# Fitting a helical minibinder to a putative tRNA pseudouridine synthase B

This site on putative tRNA pseudouridine synthase B mixes exposed hydrophobic side chains with small polar residues and charges of both signs, mostly on helices and loops. The chemical problem is to cover the greasy surfaces without stripping water from polar groups that then find no partner.

The target sequence is: MEIRSRHHLRNDEVRDLEAALSEGLGVSLDGDTYELVELADSPFDLVLVDGRPDACYYEDDPFLTVRGANEHTPQRGVVTVDTGAISFVSDGADVMRPGIVEADEGIEAGDLVAVAEESHGKVLAIGRAKTDGTEMVGDSGKVIESIHHVGDDLYTFAV

The starting binder, 65 residues in three helices, is: DDEAEEAYRKRYEKNREKFKELYEEAEEMDDEEIDEEFREIAKELGMSEKQIEAIKAFLKLLKER

The predicted pose of the binder on its target:
């Protein structure tokens, strides 16, 4: 991945980002400086919060990165997977119902979500819900599309 | 899609079985113990370099406080 541009976010853009993260995940970044790093040939742009790559825009949708979600623990918008799913999700696989222990009931189909593991609460991936959170536990079916995961190109990207 | 779902489910269960002990006990293990156990599992599952690096990144994340 290559940097196309890098500049500070305007105050109104910071406000909109914080509002989206508060509404979607119940978190506040509360940073002093916010820099947008636009990436060439990527669906992501990074937001550096005091130099850390904690937030992003995925196809213009604001969210946390996996690094950001482990720094700023999401209070909602979380889907929790069992320990057997860790290697699968960490490899970028979509999430199926049998791997899900619980899901936030406030999640709606189309939402970006954080995928966390049950033993330590670490976030493994960011995904897009294919169903409402109340429909995510079950015997079969892919319900979360994997978008960004621990160890992927975005996770390992050095800014 | 139905065939892809069945293949996914079979791979999921195999991975769950192999990694369960490692993930549940990782906090009691030092980095060398984790690395040795993971290498044995990765060899058994025939994991690619990309898969190995992704899981190593998770294991480092698991150890962070």
């Amino acid at each position: 991945m290559e940097i196309r541009s890098r500049h500070h976010l305007r105050n109104d853009e910071v406000r909109d980002l914080e509002a989206a993260l508060s509404e979607g995940l119940g978190v506040s970044l509360d940073g002093d400086t916010y820099e947008l790093v636009e990436l060439a040939d990527s669906p992501f742009d990074l937001v550096l919060v005091d130099g850390r790559p904690d937030a992003c825009y995925y196809e213009d949708d604001p969210f946390l990165t996996v690094r950001g979600a482990n720094e700023h623990t999401p209070q909602r918008g979380v889907v929790t997977v069992d320990t057997g799913a860790i290697s699968f999700v960490s490899d970028g696989a979509d999430v199926m119902r049998p791997g899900i222990v619980e899901a936030d009931e406030g999640i709606e189909a189309g939402d970006l979500v954080a995928v966390a593991e049950e033993s330590h609460g670490k976030v493994l991936a960011i995904g897009r819900a294919k169903t409402d959170g109340t429909e995510m536990v079950g015997d079969s079916g892919k319900v979360i599309e994997s978008i960004h995961h621990v160890g992927d190109d975005l996770y390992t990207f050095a800014v | 899609d139905d065939e892809a779902e069945e293949a996914y489910r079979k791979r999921y269960e195999k991975n769950r079985e192999k990694f369960k002990e490692l993930y549940e006990e990782a906090e009691e293990m030092d980095d060398e113990e984790i690395d040795e156990e993971f290498r044995e599992i990765a060899k058994e599952l025939g994991m690619s370099e990309k898969q190995i690096e992704a899981i190593k990144a998770f294991l480092k994340l698991l150890k962070e406080r």

All complexes here are computed models, and all binding outcomes are predictions rather than measurements. Each step makes substitutions in the best design so far, and they are carried forward only if the prediction improves. Residues belong to the binder unless they are called the target's.

## Step 1

Should p.Tyr8Phe with p.Ala54Gly and p.Arg65Gln be considered a gain-of-binding variant?

Yes, it is predicted to gain binding, and all three substitutions are kept. In helix 1, Tyr8 lies against target Phe88 and Met96, while Phe8 keeps only the ring contact. Losing the hydroxyl may make that ring cheaper to bury. Gly54 in helix 3, like the alanine, only grazes the target, and terminal Gln65 now brushes target Lys122. No single substitution can take the credit.

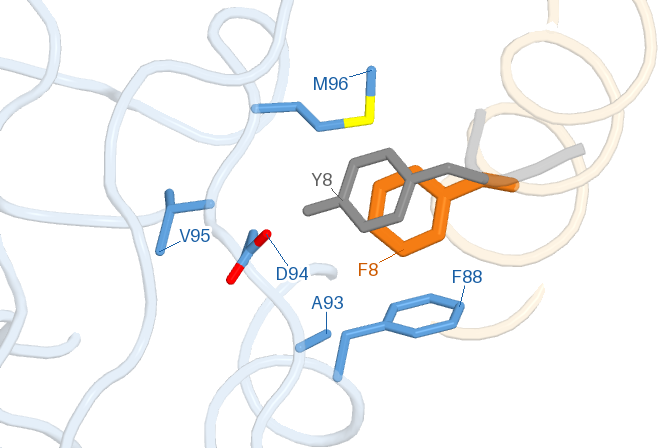
The p.Tyr8Phe site, with the old side chain gray, the new one orange, and target residues including Phe88 and Met96 blue. Each close-up shows one of several predicted models, with close polar atoms joined by dashes; the description keeps to bonds found in a majority of the models.

## Step 2

Is binding to the target worse or better with p.Arg9Lys, p.Gln51Asn and p.Leu61Phe?

Worse, by prediction. Beforehand, Arg9 has no lasting contact, Gln51 skims target Phe88 and Asp91, and Leu61 in helix 3 rests on target Asn70 and Val150. A rigid ring may fit there less well than leucine, but the variant cannot be placed reliably, so its contacts are unknown.

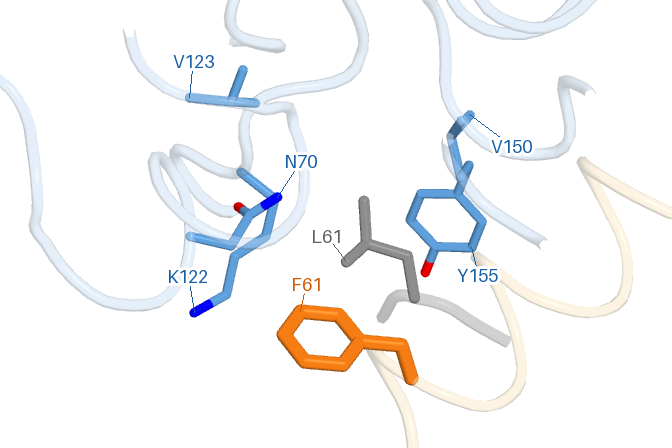
The p.Leu61Phe site beside target Asn70, Lys122, Val150 and Tyr155.

## Step 3

Do p.Phe8Tyr and p.Leu62Tyr reduce binding to the target?

Yes, they reduce predicted binding. One restores the hydroxyl near target Phe88; the other puts a large phenol where Leu62, in helix 3, meets target His120 and Lys122. Either hydroxyl could be costly to bury, though no dependable complex emerges to show it.

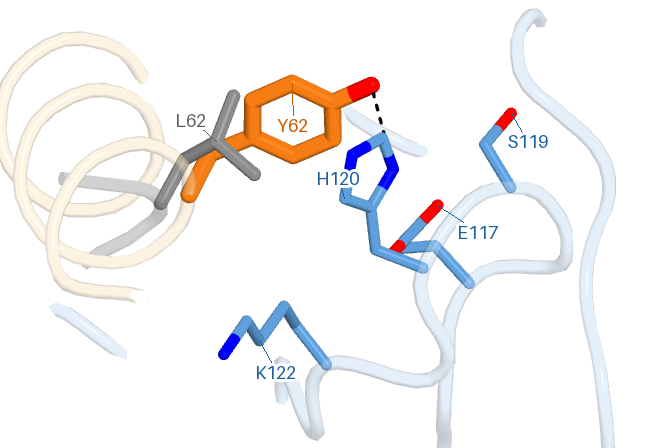
The p.Leu62Tyr site with target Glu117, Ser119, His120 and Lys122.

## Step 4

Is the variant with p.Arg16Lys, p.Glu24Asp and p.Ala57Gln a poorer binder than the best design so far?

No, it is predicted to be a far better binder, and it is carried forward. In helix 3, Ala57 touches target Val150, whereas the longer Gln57 also reaches target Gly151, plausibly covering more surface. In helix 1, Lys16 gives up arginine's faint contact with target Asp82 through Gly84, and position 24 stays out of contact.

Elsewhere, Arg9 gains a salt bridge to target Asp82, although Glu13 brings a like charge near that aspartate. The gain could come from either helix.

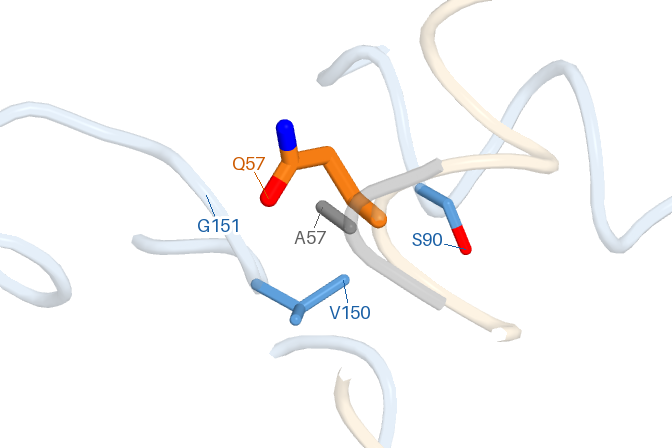
The p.Ala57Gln site with target Ser90, Val150 and Gly151.

## Step 5

Do p.Phe8Tyr and p.Phe58His make a gain-of-binding variant?

No, predicted binding falls sharply, leaving no trustworthy bound arrangement. Phe58 in helix 3 sits against target Ile86, Glu117 and Leu124. Smaller, more polar histidine probably suits those aliphatic side chains poorly, although Tyr8 may share the blame.

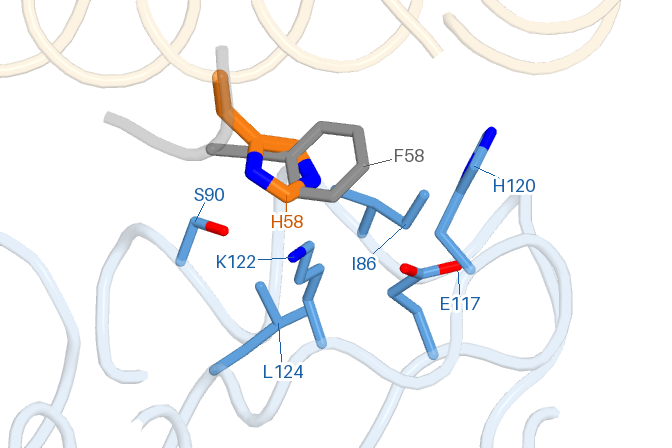
The p.Phe58His site among target Ile86, Glu117 and Leu124.

## Step 6

Is binding worse or better with p.Glu27Leu, p.Ile55Val and p.Glu64Asp?

Much worse in the model, and the binder shifts. Leu27 in helix 1 cannot make glutamate's hydrogen bond to target His120. In helix 3, Val55 keeps isoleucine's contact with target Ser87 but not with target Ile86. Shorter Asp64 loses the salt bridge to target Arg67 and the hydrogen bond to target Tyr155. The salt bridges of Asp2 and Arg9 also disappear, so the cost may be widely spread.

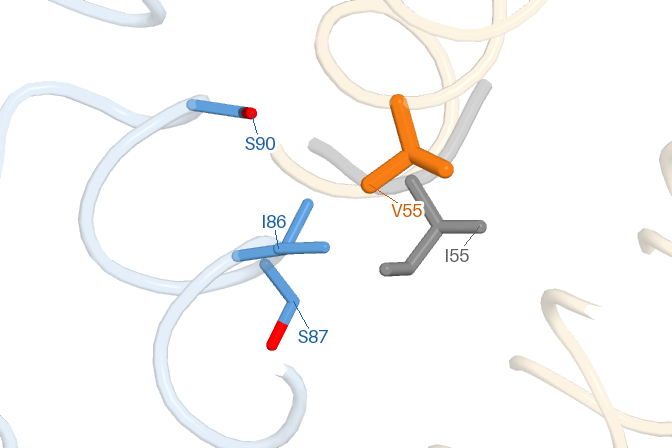
The p.Ile55Val site with target Ile86, Ser87 and Ser90.

## Step 7

Do p.Tyr12Arg and p.Leu61Phe reduce binding?

Yes, the computed loss is large. Tyr12 in helix 1 covers target Thr83 and Gly84, where glycine leaves room for a flat ring to approach the backbone. Flexible, charged arginine may be a poor replacement, and Phe61 may disturb leucine's fit against target Asn70, Lys122 and Val150. The variant's own placement is uncertain.

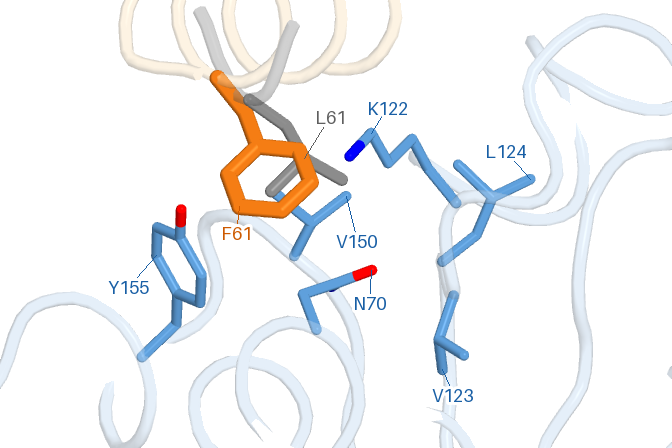
The p.Leu61Phe site with target Asn70, Lys122, Leu124 and Val150.

## Step 8

Is the variant with p.Tyr23His, p.Leu61Glu and p.Leu62Arg a poorer binder than the best design so far?

Yes, it is predicted to be far poorer, and it has no convincing docked position. Histidine replaces the larger helix 1 ring that rests on target Thr83. Charges replace the leucines that together cover target Asn70, His120, Lys122 and Val150. Despite its polar groups, that patch seems to prefer nonpolar partners.

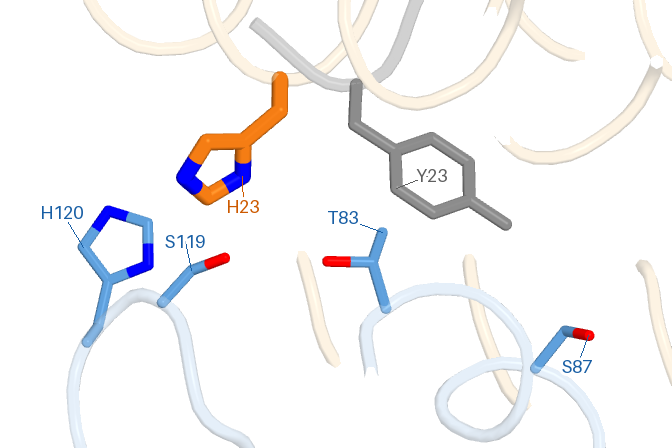
The p.Tyr23His site, with the variant laid onto the earlier design's pose, near target Thr83, Ser87 and His120.

## Step 9

Should p.Asp2Tyr with p.Glu5Arg and p.Tyr12Trp count as a gain-of-binding variant?

No, this helix 1 variant loses much predicted binding. Tyr2 forfeits aspartate's salt bridge to target Lys142. Arg5 keeps glutamate's contact with target Phe88 but leaves target Met96, while Trp12 covers target Thr83 and Gly84 as tyrosine does. Making this end of the helix more positive may be unfavorable near the target lysine. Glu27 and Gln51 also lose their hydrogen bonds.

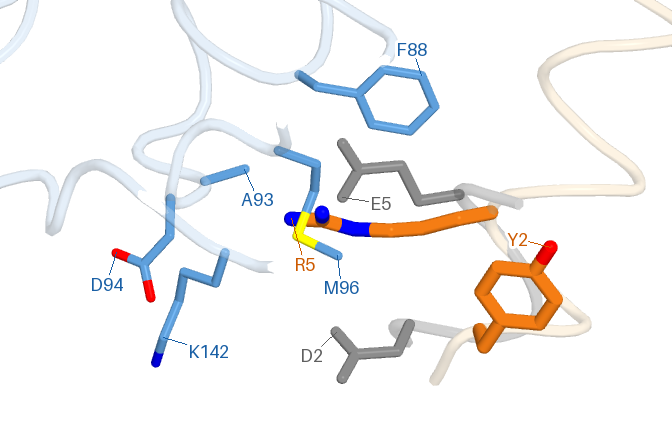
The p.Glu5Arg and p.Asp2Tyr sites with target Phe88, Met96 and Lys142.

## Step 10

Is binding worse or better with p.Arg39Met and p.Ile55Ala?

Better, by prediction, and both are kept. Position 39 in helix 2 has no lasting target contact with either side chain. Ala55 only grazes target Ser87, where isoleucine presses on target Ile86 and Ser87. Meanwhile Lys50 gains a salt bridge to target Asp91. Less bulk might let helix 3 settle differently, but valine is part of a losing variant in step 6, and the contacts do not fully explain the gain.

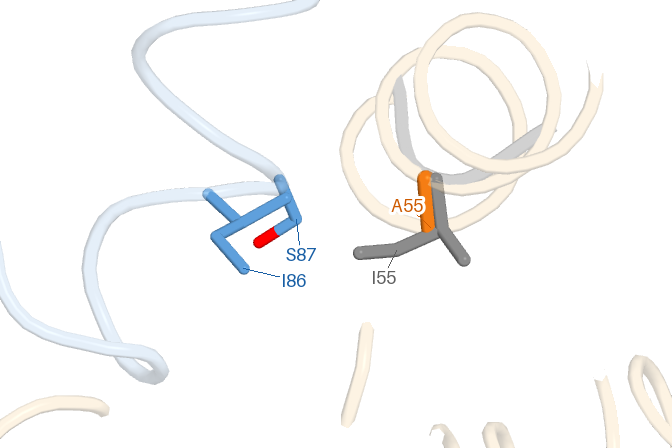
The p.Ile55Ala site beside target Ile86 and Ser87.

## Step 11

Do p.Arg9Lys and p.Leu61Phe reduce binding?

Yes, they greatly reduce modeled binding. Lys9 retains the salt bridge to target Asp82 and the contact with target Pro98, adding a hydrogen bond to that proline's backbone. Phe61 keeps leucine's partners and adds target Tyr155, but Glu64 loses its salt bridge to target Arg67. The ring may crowd this corner, though the contacts alone hardly explain so large a loss.

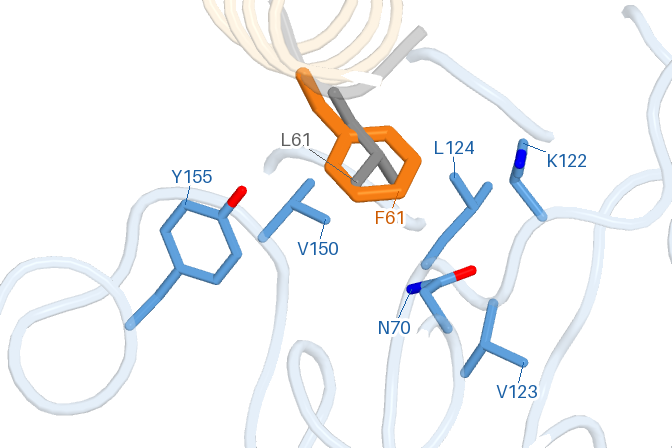
The p.Leu61Phe site with target Asn70, Lys122, Val150 and Tyr155.

## Step 12

Is the variant with p.Tyr12Ser, p.Asn15Gln and p.Gln51Asn a poorer binder than the best design so far?

Yes, it is expected to be far poorer. Small Ser12 abandons tyrosine's contacts with target Asp82, Thr83 and Gly84. In helix 3, Asn51 still touches target Phe88 but, a methylene shorter than glutamine, loses the hydrogen bond to target Ser87. Position 15 stays off the interface, making the other two substitutions likelier causes.

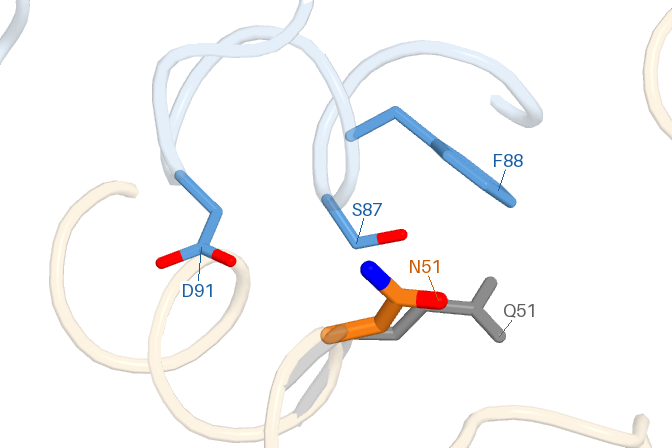
The p.Gln51Asn site with target Ser87, Phe88 and Asp91.

## Step 13

Do p.Gln51Asn, p.Glu53Arg and p.Leu61Phe make a gain-of-binding variant?

No, they lose predicted binding. Arg53 in helix 3 forms a salt bridge to target Asp91, where glutamate has no steady partner. However, Lys50 loses its bridge to the same aspartate, suggesting an exchange with little net benefit. Asn51 again misses target Ser87, and Phe61 reaches target Tyr155 while Glu64's bridge to target Arg67 breaks.

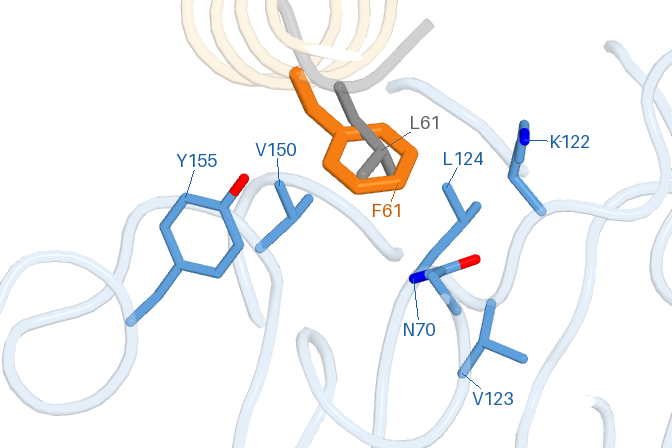
The p.Leu61Phe site near target Asn70, Val150 and Tyr155.

## Step 14

Is binding worse or better with p.Tyr12Asn, p.Leu62Ile and p.Glu64Asp?

Far worse, as computed. The ring over target Asp82, Thr83 and Gly84 is removed, the side chain against target His120 and Lys122 branches differently, and the acid reaching target Arg67 is shortened. Losing the ring is a plausible cause, but the complex is too uncertain to reveal new contacts.

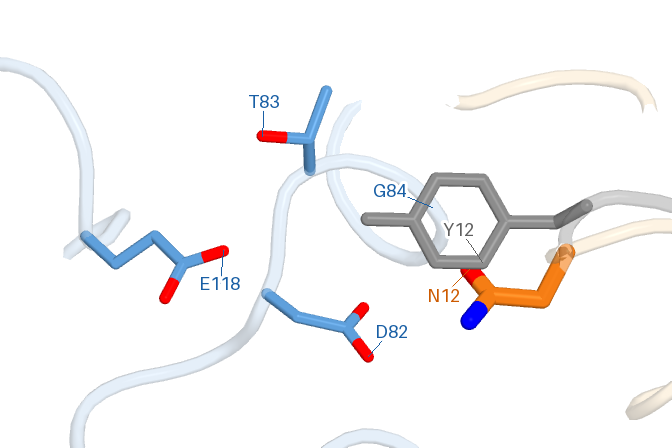
The p.Tyr12Asn site, with the variant laid onto the earlier design's pose, beside target Asp82, Thr83 and Gly84.

## Step 15

Do p.Tyr23Thr, p.Gln51Asn and p.Gly54Lys reduce binding?

Yes, predicted binding drops steeply, with no reliable placement. Threonine offers less surface than Tyr23 presents to target Thr83 and Ile86, and Asn51 may again fall short of target Ser87. Gly54 lies close to target Ser87, Ser90 and Asp91, so lysine may lack room despite the attractive charge nearby.

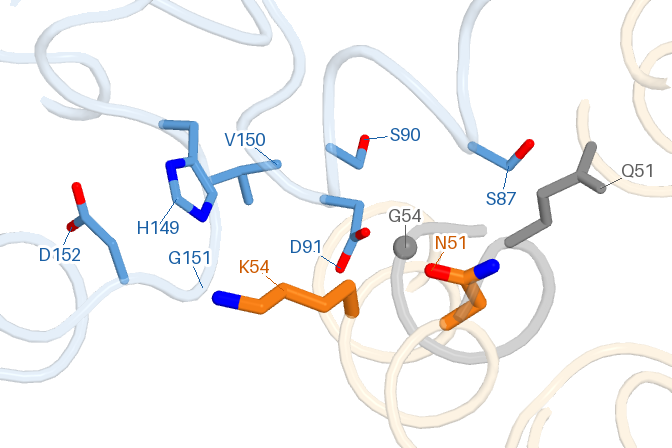
The p.Gly54Lys and p.Gln51Asn sites with target Ser87, Ser90, Asp91 and Val150.

## Step 16

Is the variant with p.Leu62Phe, p.Glu64Gly and p.Gln65Glu a poorer binder than the best design so far?

No, it is predicted to be about equivalent, and it is not kept. Phe62 covers target His120 and Lys122 as leucine does. Gly64 gives up the bonds to target Arg67 and Tyr155, and Glu65 loses a faint touch on target Lys122. Either Glu64's bonds are worth little, as is common for exposed polar pairs, or another change offsets their loss.

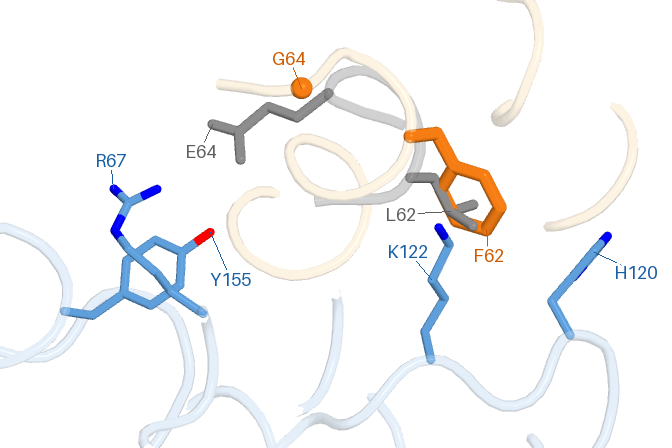
The p.Leu62Phe and p.Glu64Gly sites with target Arg67, His120, Lys122 and Tyr155.

## Step 17

Should p.Phe8Tyr with p.Gln51Asn and p.Leu61Phe be considered a gain-of-binding variant?

No, it suffers a large predicted loss. Tyr8 stays on target Phe88 and hydrogen-bonds to the backbone of target Gly84, while Phe61 adds target Tyr155. These additions apparently fail to compensate as Asn51 loses target Ser87, Gln57 leaves target Val150 and Gly151, and Asp2 loses its bridge to target Lys142.

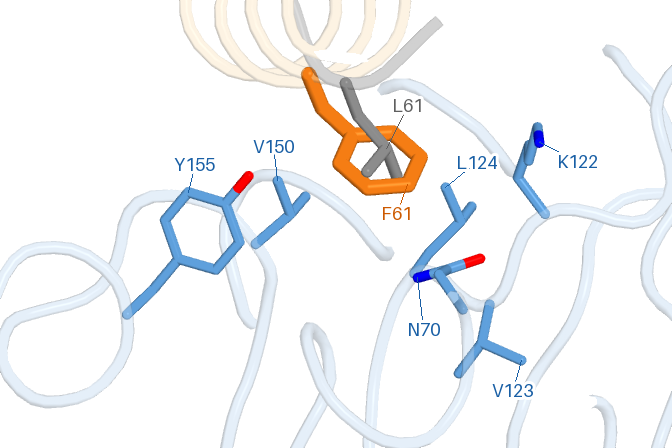
The p.Leu61Phe site among target Asn70, Lys122, Val150 and Tyr155.

## Step 18

Is binding worse or better with p.Glu5Val, p.Phe8Tyr and p.Glu27Asp?

Worse, in the prediction. Val5 keeps target Phe88 but loses target Met96, and Asp27 seems too short to hold glutamate's hydrogen bond to target His120. Tyr8 again bonds to the backbone of target Gly84, so its hydroxyl can find a partner, but the salt bridges of Asp2 and Lys50 are lost.

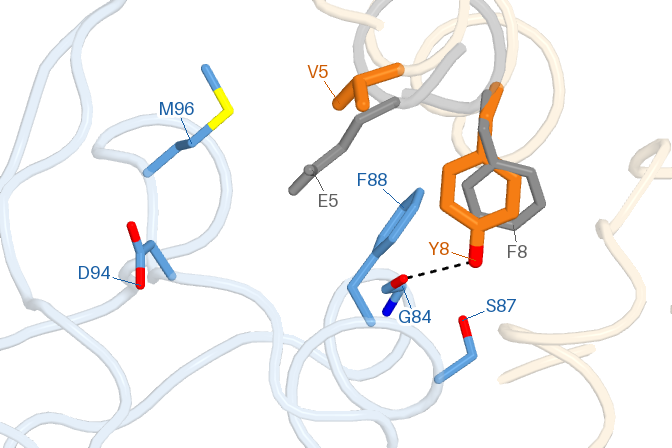
The p.Phe8Tyr and p.Glu5Val sites with target Gly84, Phe88 and Met96.

## Which design comes out best?

The design from step 10 does, and it is predicted to bind far better than the start. It carries p.Tyr8Phe, p.Arg16Lys, p.Glu24Asp, p.Arg39Met, p.Ala54Gly, p.Ile55Ala, p.Ala57Gln and p.Arg65Gln, and its interface is modeled with confidence.

Its sequence is: DDEAEEAFRKRYEKNKEKFKELYDEAEEMDDEEIDEEFMEIAKELGMSEKQIEGAKQFLKLLKEQ

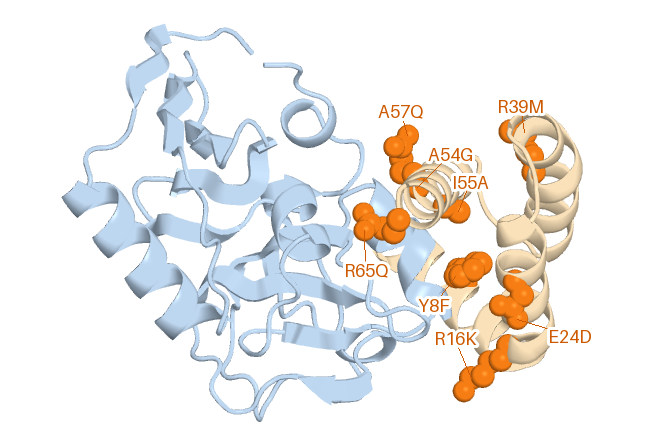
The whole final complex, with the target pale blue, the binder pale orange, and side chains that differ from the start as orange spheres.

## What does this target want from a binder?

The predictions favor nonpolar contacts from helices 1 and 3, though no substitution is tested alone and each preference is an inference. Aromatic rings suit Phe8 on target Phe88, Tyr12 over target Gly84, Tyr23 on target Thr83 and Ile86, and Phe58 against target Ile86 and Leu124. Leucines suit positions 61 and 62 around target Lys122, with phenylalanine apparently tolerated at 62.

They also favor small residues at 54 and 55, and polar side chains with enough reach: Glu27 to target His120, Gln51 to target Ser87, and Gln57 across target Val150 and Gly151. Asp2, Arg9 and Lys50 complement target Lys142, Asp82 and Asp91, respectively, while Glu64 looks more negotiable.

The predictions argue against replacing Tyr12, shrinking the rings at 23 or 58, shortening Glu27 or Gln51, and putting charges at 61 and 62. They also disfavor variants with tyrosine at 8 or phenylalanine at 61, even when those side chains add a contact.